# A ranked series of minibinder variants against a DUF1778 protein

The target was a bacterial DUF1778 domain-containing protein.

Target sequence: MAETVNFTGSVDRDLLKRAKILAAKSDTSINALFNAELRYLVETFEAAEAGGNQNFRTLLDFSLGRIDDRLAMKTLGIDSDEDLFLLMAQAHLPMPRLPESSTRRMVDDLNALRS

Starting minibinder sequence: SALKALKVLQAFAKELGEELPEPDLDPDVLDDWVELYGEILVKKLKRKKKAAEKKIKVDKDDPDIKKDAEEAADQYQRLIEAYEAFLEDYRRKR

This is the structural model for those sequences.
Amino acid sequence: MAETVNFTGSVDRDLLKRAKILAAKSDTSINALFNAELRYLVETFEAAEAGGNQNFRTLLDFSLGRIDDRLAMKTLGIDSDEDLFLLMAQAHLPMPRLPESSTRRMVDDLNALRS
Amino acid sequence: SALKALKVLQAFAKELGEELPEPDLDPDVLDDWVELYGEILVKKLKRKKKAAEKKIKVDKDDPDIKKDAEEAADQYQRLIEAYEAFLEDYRRKR
């Protein structure tokens, strides 16, 4: 066995079913998918916590909506929002946005003011 | 009322993470502040939408990232439309 151990846990039933289908379609195993994603998660948090990758921490804060694009650009030392968005894409981080329920509520409240 | 509209717009700015200038609560100018807040928020929403659209162009090879950026742009567009409709009605009724 190549430096692996077994563990036991609980998984959402629907998620597991979808993961099995994905693994079969991708000609891989659930174990391979799980280990790849766990490695990515651990390495991402370690990079953010180490402080030595301040750029990734700044990008993550922007993606989470904790800072705006102007502060992110100032902290990164860039003057182009296109460069910011390229860095976001390279880091595979999503654009910040509101939950859908908040968007619907805001639209409804504005429409109520028009009445 | 104008004061109710200001409070609604202030609450939305907080949810968007945007700062608005402190209003003058003189009744004679409250409508001017409502329009200013609406204009500021529309401008900021358009900037956020344009940002999402630029990300679509930067990473067009990953369909999941493209879908994420498109969903963000769509959310901002719906808000822009609501705010512009509100402002149009508000100006007409003054």

All structures and changes in binding described here were predicted computationally, and none was confirmed by measurement.

1. I'd call Glu15Arg/Leu79Arg a loser for predicted binding against the starting design, which remained the current lead. Glu15, on the binder's first helix, had formed a salt bridge with target Arg105 and leaned on Met106, while Leu79, on its third helix, had rested against target Thr103 and Met106. The variant could not be placed reliably on the target. Charge repulsion and the loss of a hydrophobic contact were both plausible causes, but neither mutation could be blamed alone.

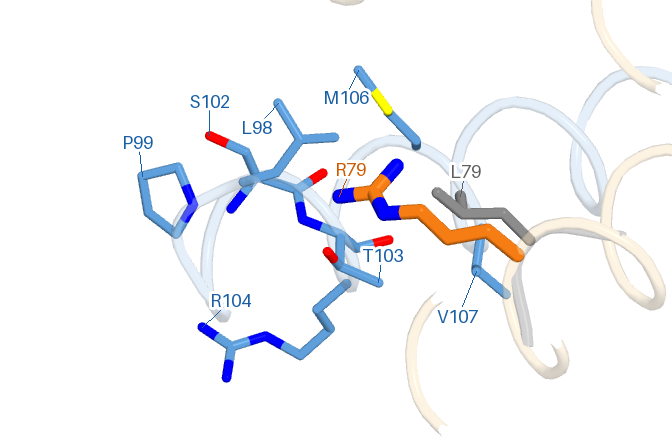
Leu79Arg, laid onto the earlier design's pose near target Thr103, Met106 and Val107, with the old side chain gray, the new one orange and target residues blue. These views use one predicted model apiece and draw its polar contacts as dashes; the text goes by what most predictions agree on, which may be fewer bonds.

2. Predicted binding after Glu71Tyr was reduced. Glu71, on the binder's third helix, had paired with target Arg97, and with tyrosine there the complex had no dependable arrangement to inspect. My inference was that a bulky ring suited this spot less well than a flexible polar side chain able to reach the arginine.

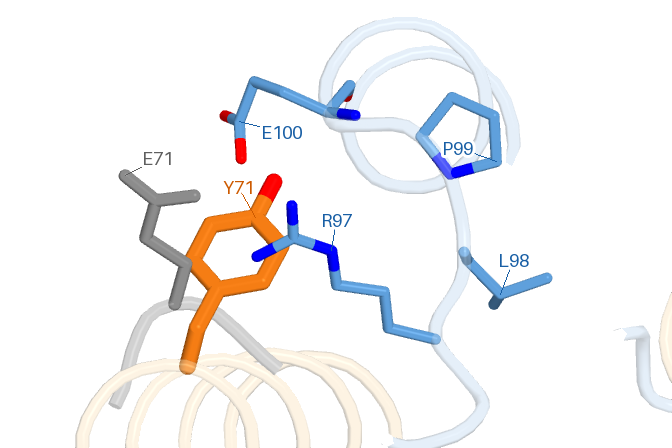
Glu71Tyr beside target Arg97, Leu98, Pro99 and Glu100.

3. In the modelled complex, Lys93Asp was an affinity-neutral change, and it was not kept. Lys93, near the binder's C-terminus, had donated a hydrogen bond to the backbone of target Arg114. Aspartate found no lasting partner, and the backbone of binder Asp68 also lost its hydrogen bond to target Arg97. Neither bond appeared to contribute much.

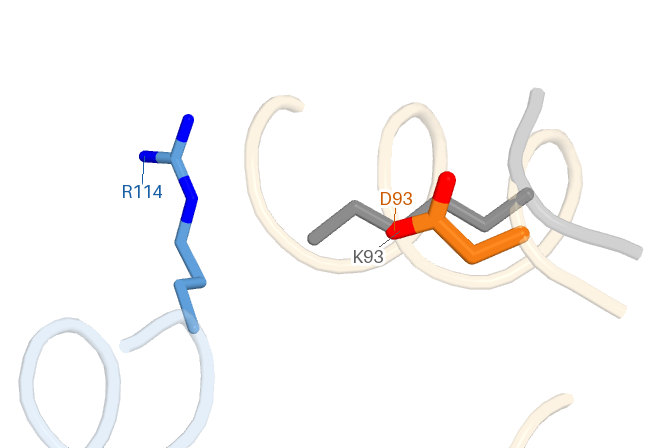
Lys93Asp with target Arg114.

4. Relative to the current lead, Lys48Tyr/Asp59Phe strengthened the predicted association, and both mutations were carried forward. On the binder's second helix, Lys48 had made no consistent contact and Asp59 had only grazed target Ala89. The new tyrosine lay against target Phe62, Asp69 and Pro96 and hydrogen-bonded to the Asp69 backbone, while the phenylalanine covered target Leu86 and Ala89. Both rings probably helped by burying nonpolar surface that the charged residues had left open, although this step could not divide the credit.

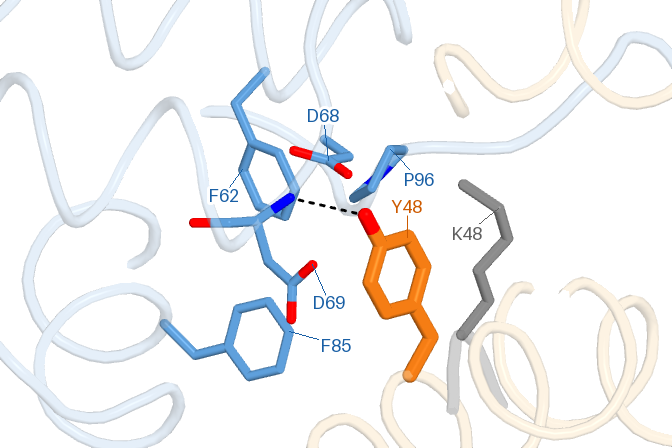
Lys48Tyr among target Phe62, Asp69, Phe85 and Pro96.

5. The Tyr76Arg variant was expected to bind more weakly than the current lead. Tyr76, on the binder's third helix, had sat against target Pro96 and hydrogen-bonded to its backbone. Arginine merely brushed target Pro96, Arg97 and Leu98. A tyrosine offers proline a flat face and holds its hydroxyl in a defined position, a combination the flexible arginine apparently could not supply.

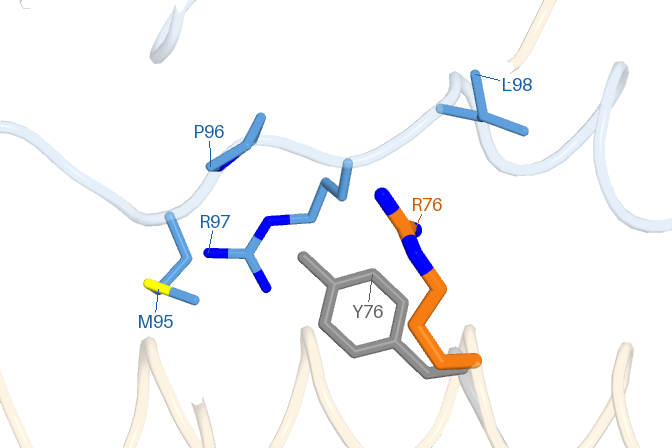
Tyr76Arg alongside target Met95, Pro96, Arg97 and Leu98.

6. I'd call Arg47Tyr a loser for predicted binding, and by a large margin. Arg47, on the binder's second helix, had made a salt bridge with target Asp69, despite the like charge of target Arg70 nearby. Tyrosine managed only a glancing contact with target Asp81. Elsewhere, binder Lys55 gained a hydrogen bond to the backbone of target Leu93, and binder Ala5 came away from target Leu113. Removing a positive charge from this acidic neighbourhood probably explained part of the drop.

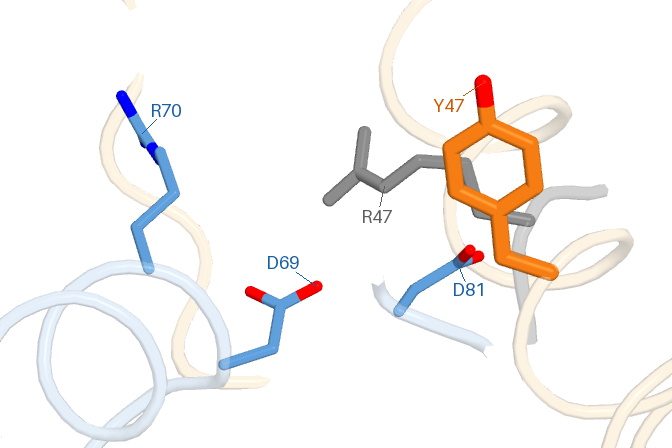
Arg47Tyr near target Asp69, Arg70 and Asp81.

7. Computed binding after Arg47Asn was reduced. The bridge to target Asp69 disappeared again, and the short amide scarcely reached target Asp81. A new salt bridge from binder Lys44 to target Asp68 did not compensate, nor did the bond from binder Lys55 to target Leu93. Both neutral replacements thus pointed to a need for arginine's charge and reach, with tyrosine's bulk perhaps adding a further penalty.

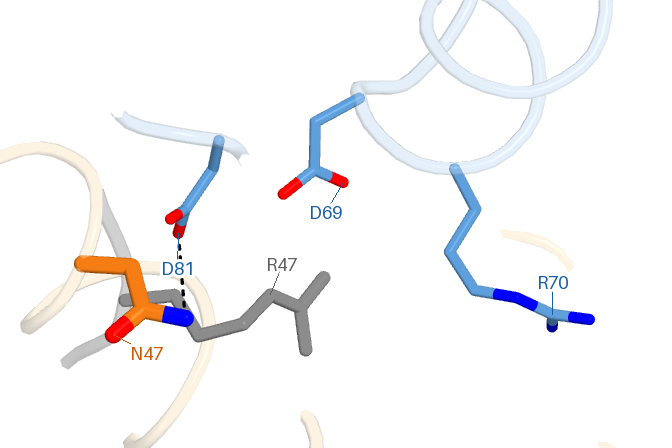
Arg47Asn near target Asp69, Arg70 and Asp81.

8. For the binder in complex with the target, Lys54Glu was predicted to be affinity-neutral, and the current lead stood. Lys54, on the binder's second helix, had formed a salt bridge with target Glu82. Glutamate still lay against that residue without the pairing, and binder Ala52 picked up target Met95. Tolerance of a charge reversal suggested that this bridge was worth little.

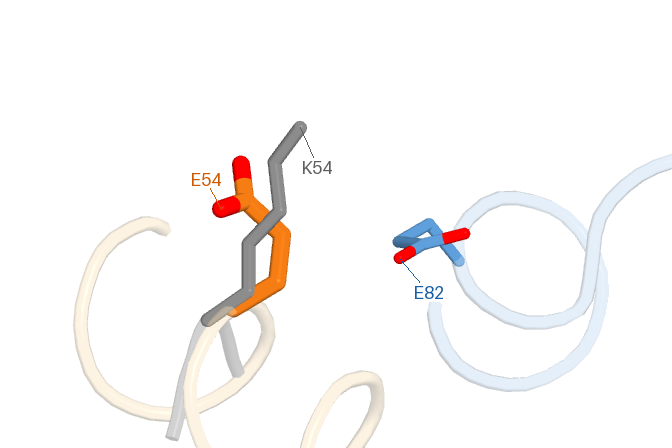
Lys54Glu beside target Glu82.

9. Relative to the current lead, Phe12Gln strengthened the modelled association and was adopted. Phe12, on the binder's first helix, had touched target Met106, Asp109 and Leu110. Glutamine kept only Met106, but added a hydrogen bond to its backbone. Binder Leu16 replaced Glu15 against that methionine, and binder Tyr76 lost its packing with target Pro96. The slimmer polar side chain may have let the helices settle together more comfortably, with a directed bond outweighing the ring's broader contact.

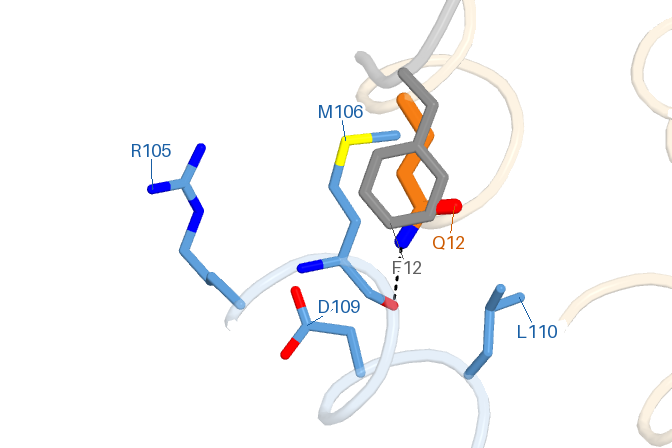
Phe12Gln with target Arg105, Met106, Asp109 and Leu110.

10. The Lys4Gly variant was expected to bind on par with the current lead and was set aside. Lys4, near the start of the binder's first helix, had leaned on target Leu113, whereas glycine made no persistent contact. Other binder residues, including Val8 and Phe86, also met that leucine and probably made the lysine dispensable.

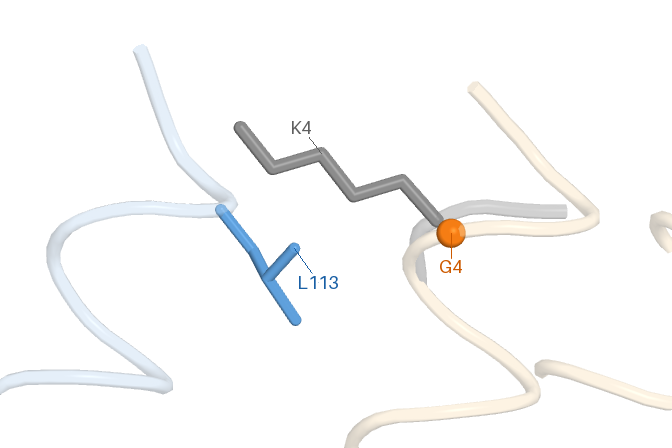
Lys4Gly beside target Leu113.

11. I'd call Lys55Leu a winner for predicted binding by a large margin, and the variant became the current lead. Lys55, on the binder's second helix, had lain against target Ala89 and Met95. Leucine retained those partners and added target Phe85 and Leu86. Nearby, binder Tyr48 gained target Asp81 while giving up Phe62 and the bond to the Asp69 backbone. The likeliest explanation was that a branched hydrocarbon filled this hydrophobic patch without the cost of drawing a charge out of water.

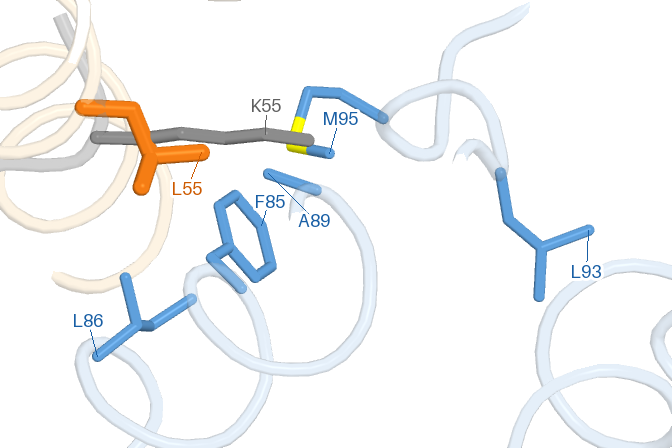
Lys55Leu among target Phe85, Leu86, Ala89 and Met95.

12. Predicted binding after Lys54Ala was essentially unchanged, so lysine stayed. Alanine hardly reached target Glu82, and the salt bridges to that residue from binder Lys54 and Lys50 both vanished. Together with Lys54Glu, this argued that pairing with Glu82 added little, as is common when water competes well for the charges.

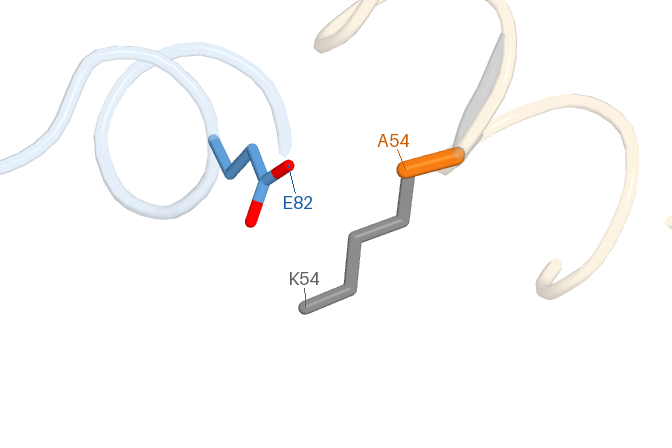
Lys54Ala beside target Glu82.

13. In the modelled complex, Tyr76Leu was an affinity-reducing change. Binder Tyr76 had by now been lying against target Phe85 and Pro96, still bonded to the proline's backbone, and leucine held none of these contacts. Binder Tyr48 and Asp68 also lost their packing with target Pro96 and Met95 respectively, and new contacts elsewhere did not make up the difference. Since arginine had also fared worse, the site seemed to favor tyrosine's ring and hydroxyl over simple hydrophobicity or length.

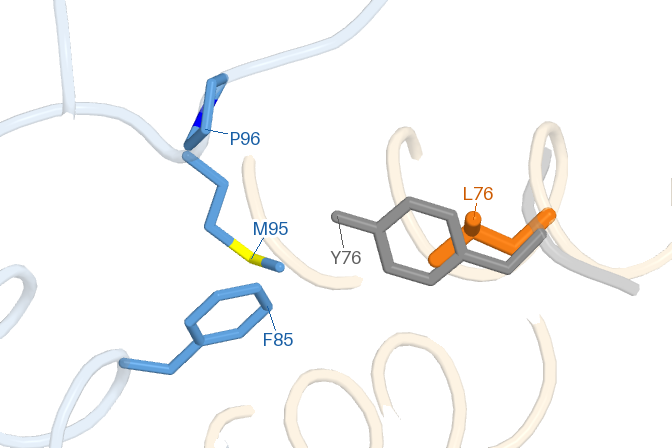
Tyr76Leu with target Phe85, Met95 and Pro96.

14. Relative to the current lead, Glu71Gln did not appreciably alter the predicted association and was not retained. The salt bridge to target Arg97 became a hydrogen bond to the same residue. This put Glu71Tyr in perspective: the negative charge appeared optional, provided a polar side chain of similar shape still engaged the arginine.

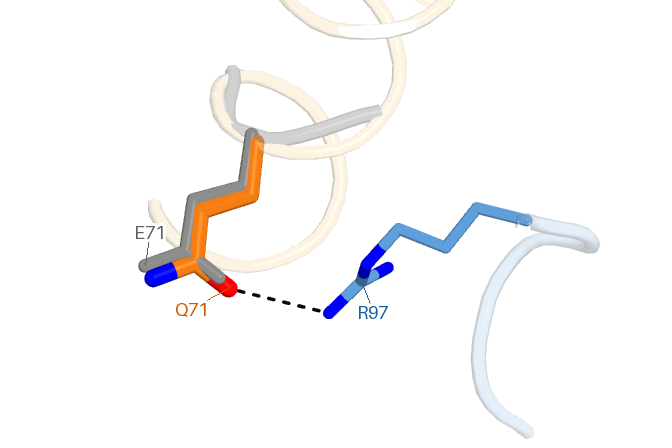
Glu71Gln beside target Arg97.

15. The Ala72Lys variant was expected to bind about as well as the current lead, which stayed in place. Ala72, on the binder's third helix, had touched target Met95, and lysine extended that contact to target Leu98. Other contacts were reshuffled: binder Val58 and Lys54 replaced Phe59 against target Leu86, for example, and binder Tyr48 left target Pro96. The gains and losses may simply have cancelled.

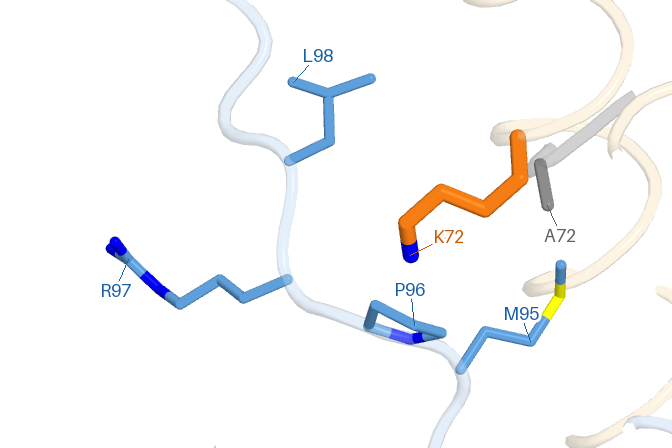
Ala72Lys alongside target Met95, Pro96, Arg97 and Leu98.

16. I'd call Ala85Glu neutral for predicted binding, and it was not carried forward. Ala85, on the binder's third helix, had only skimmed target Arg114, and glutamate formed a salt bridge with it. However, binder Phe86 came off that arginine, and binder Arg47 lost its bridge to target Asp69. Either the new pair was weak or those losses offset it.

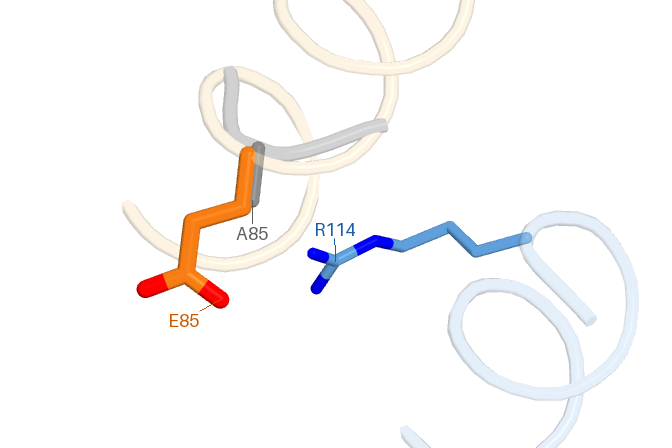
Ala85Glu beside target Arg114.

17. Computed binding after Ala52Tyr/Ala72Tyr was reduced. On the binder's second helix, Tyr52 pressed against target Phe85 and Met95, where alanine had just grazed Phe85. Binder Tyr72 exchanged alanine's contact with target Met95 for a hydrogen bond to Arg97. Meanwhile, binder Tyr48 lost target Pro96 and binder Leu55 lost target Ala89. I suspected that the added rings crowded an already well-fitted region, though the effect could not be assigned to either alone.

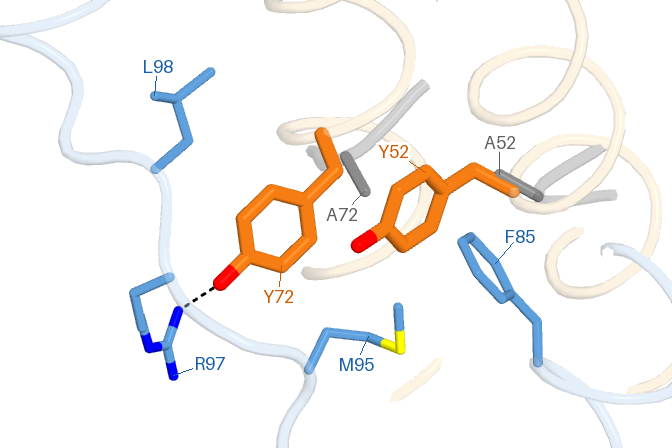
Ala52Tyr/Ala72Tyr with target Phe85, Met95, Arg97 and Leu98.

18. For the binder in complex with the target, Tyr48Arg was predicted to reduce affinity. Binder Tyr48 had hydrogen-bonded to target Asp69 and nestled among Asp69, Asp81, Phe85 and Pro96. Arginine reached target Phe62, Phe85 and Pro96 and formed a salt bridge with Asp69, but binder Arg47 lost its own bridge to that aspartate. The mutation therefore seemed only to transfer an ion pair between neighbours, at the price of a ring suited to this partly hydrophobic site.

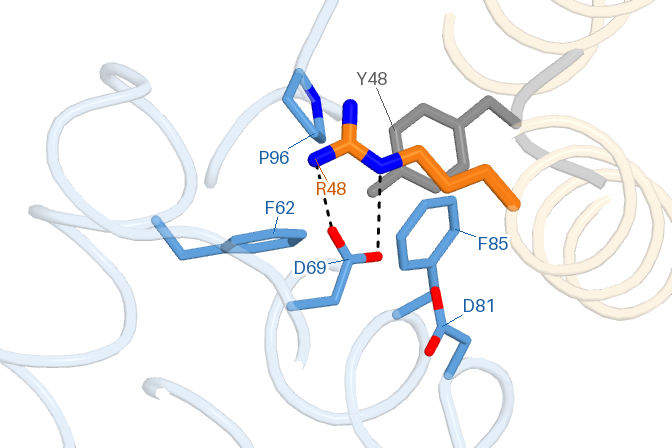
Tyr48Arg among target Phe62, Asp69, Asp81, Phe85 and Pro96.

The best design overall was the lead from step 11, carrying Phe12Gln/Lys48Tyr/Lys55Leu/Asp59Phe. It was predicted to bind far better than the starting design, with a confidently modelled interface.

Final sequence: SALKALKVLQAQAKELGEELPEPDLDPDVLDDWVELYGEILVKKLKRYKKAAEKLIKVFKDDPDIKKDAEEAADQYQRLIEAYEAFLEDYRRKR

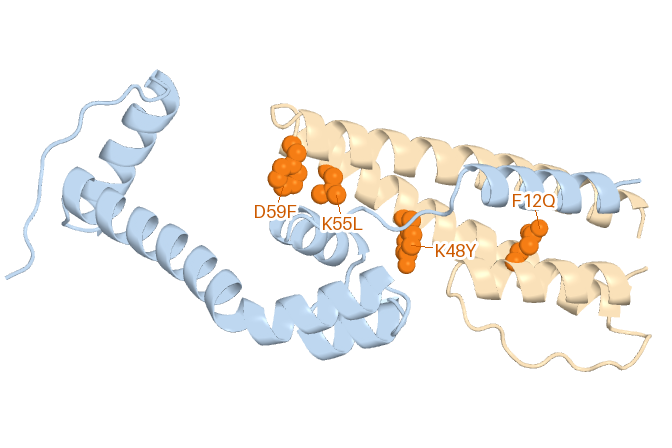
The whole final complex, with the target pale blue, the binder pale orange and the side chains that differ from the start as orange spheres.

The predictions favored, above all, hydrophobic cover for target Phe85, Leu86, Ala89 and Met95, supplied by leucine at binder position 55. Tyrosine at binder position 48 and phenylalanine at 59 helped as a pair, and the tyrosines at 48 and 76, each combining a hydrogen bond with packing against target Pro96, outranked their replacements. Among polar binder residues, the preference was for arginine at 47 facing target Asp69 and Asp81, glutamine at 12 bonding to the backbone of target Met106, and glutamate or glutamine at 71 meeting target Arg97.

The changes to avoid in the binder, by the same predictions, were positive charges at 48, 55 or 76, neutral replacements at 47, leucine at 76, tyrosine at 71, tyrosines at 52 and 72 together, and arginines at 15 and 79 together. Binder positions 4, 54, 85 and 93 tolerated the mutations tried, suggesting that their contacts mattered much less than a close fit over the target's hydrophobic patch.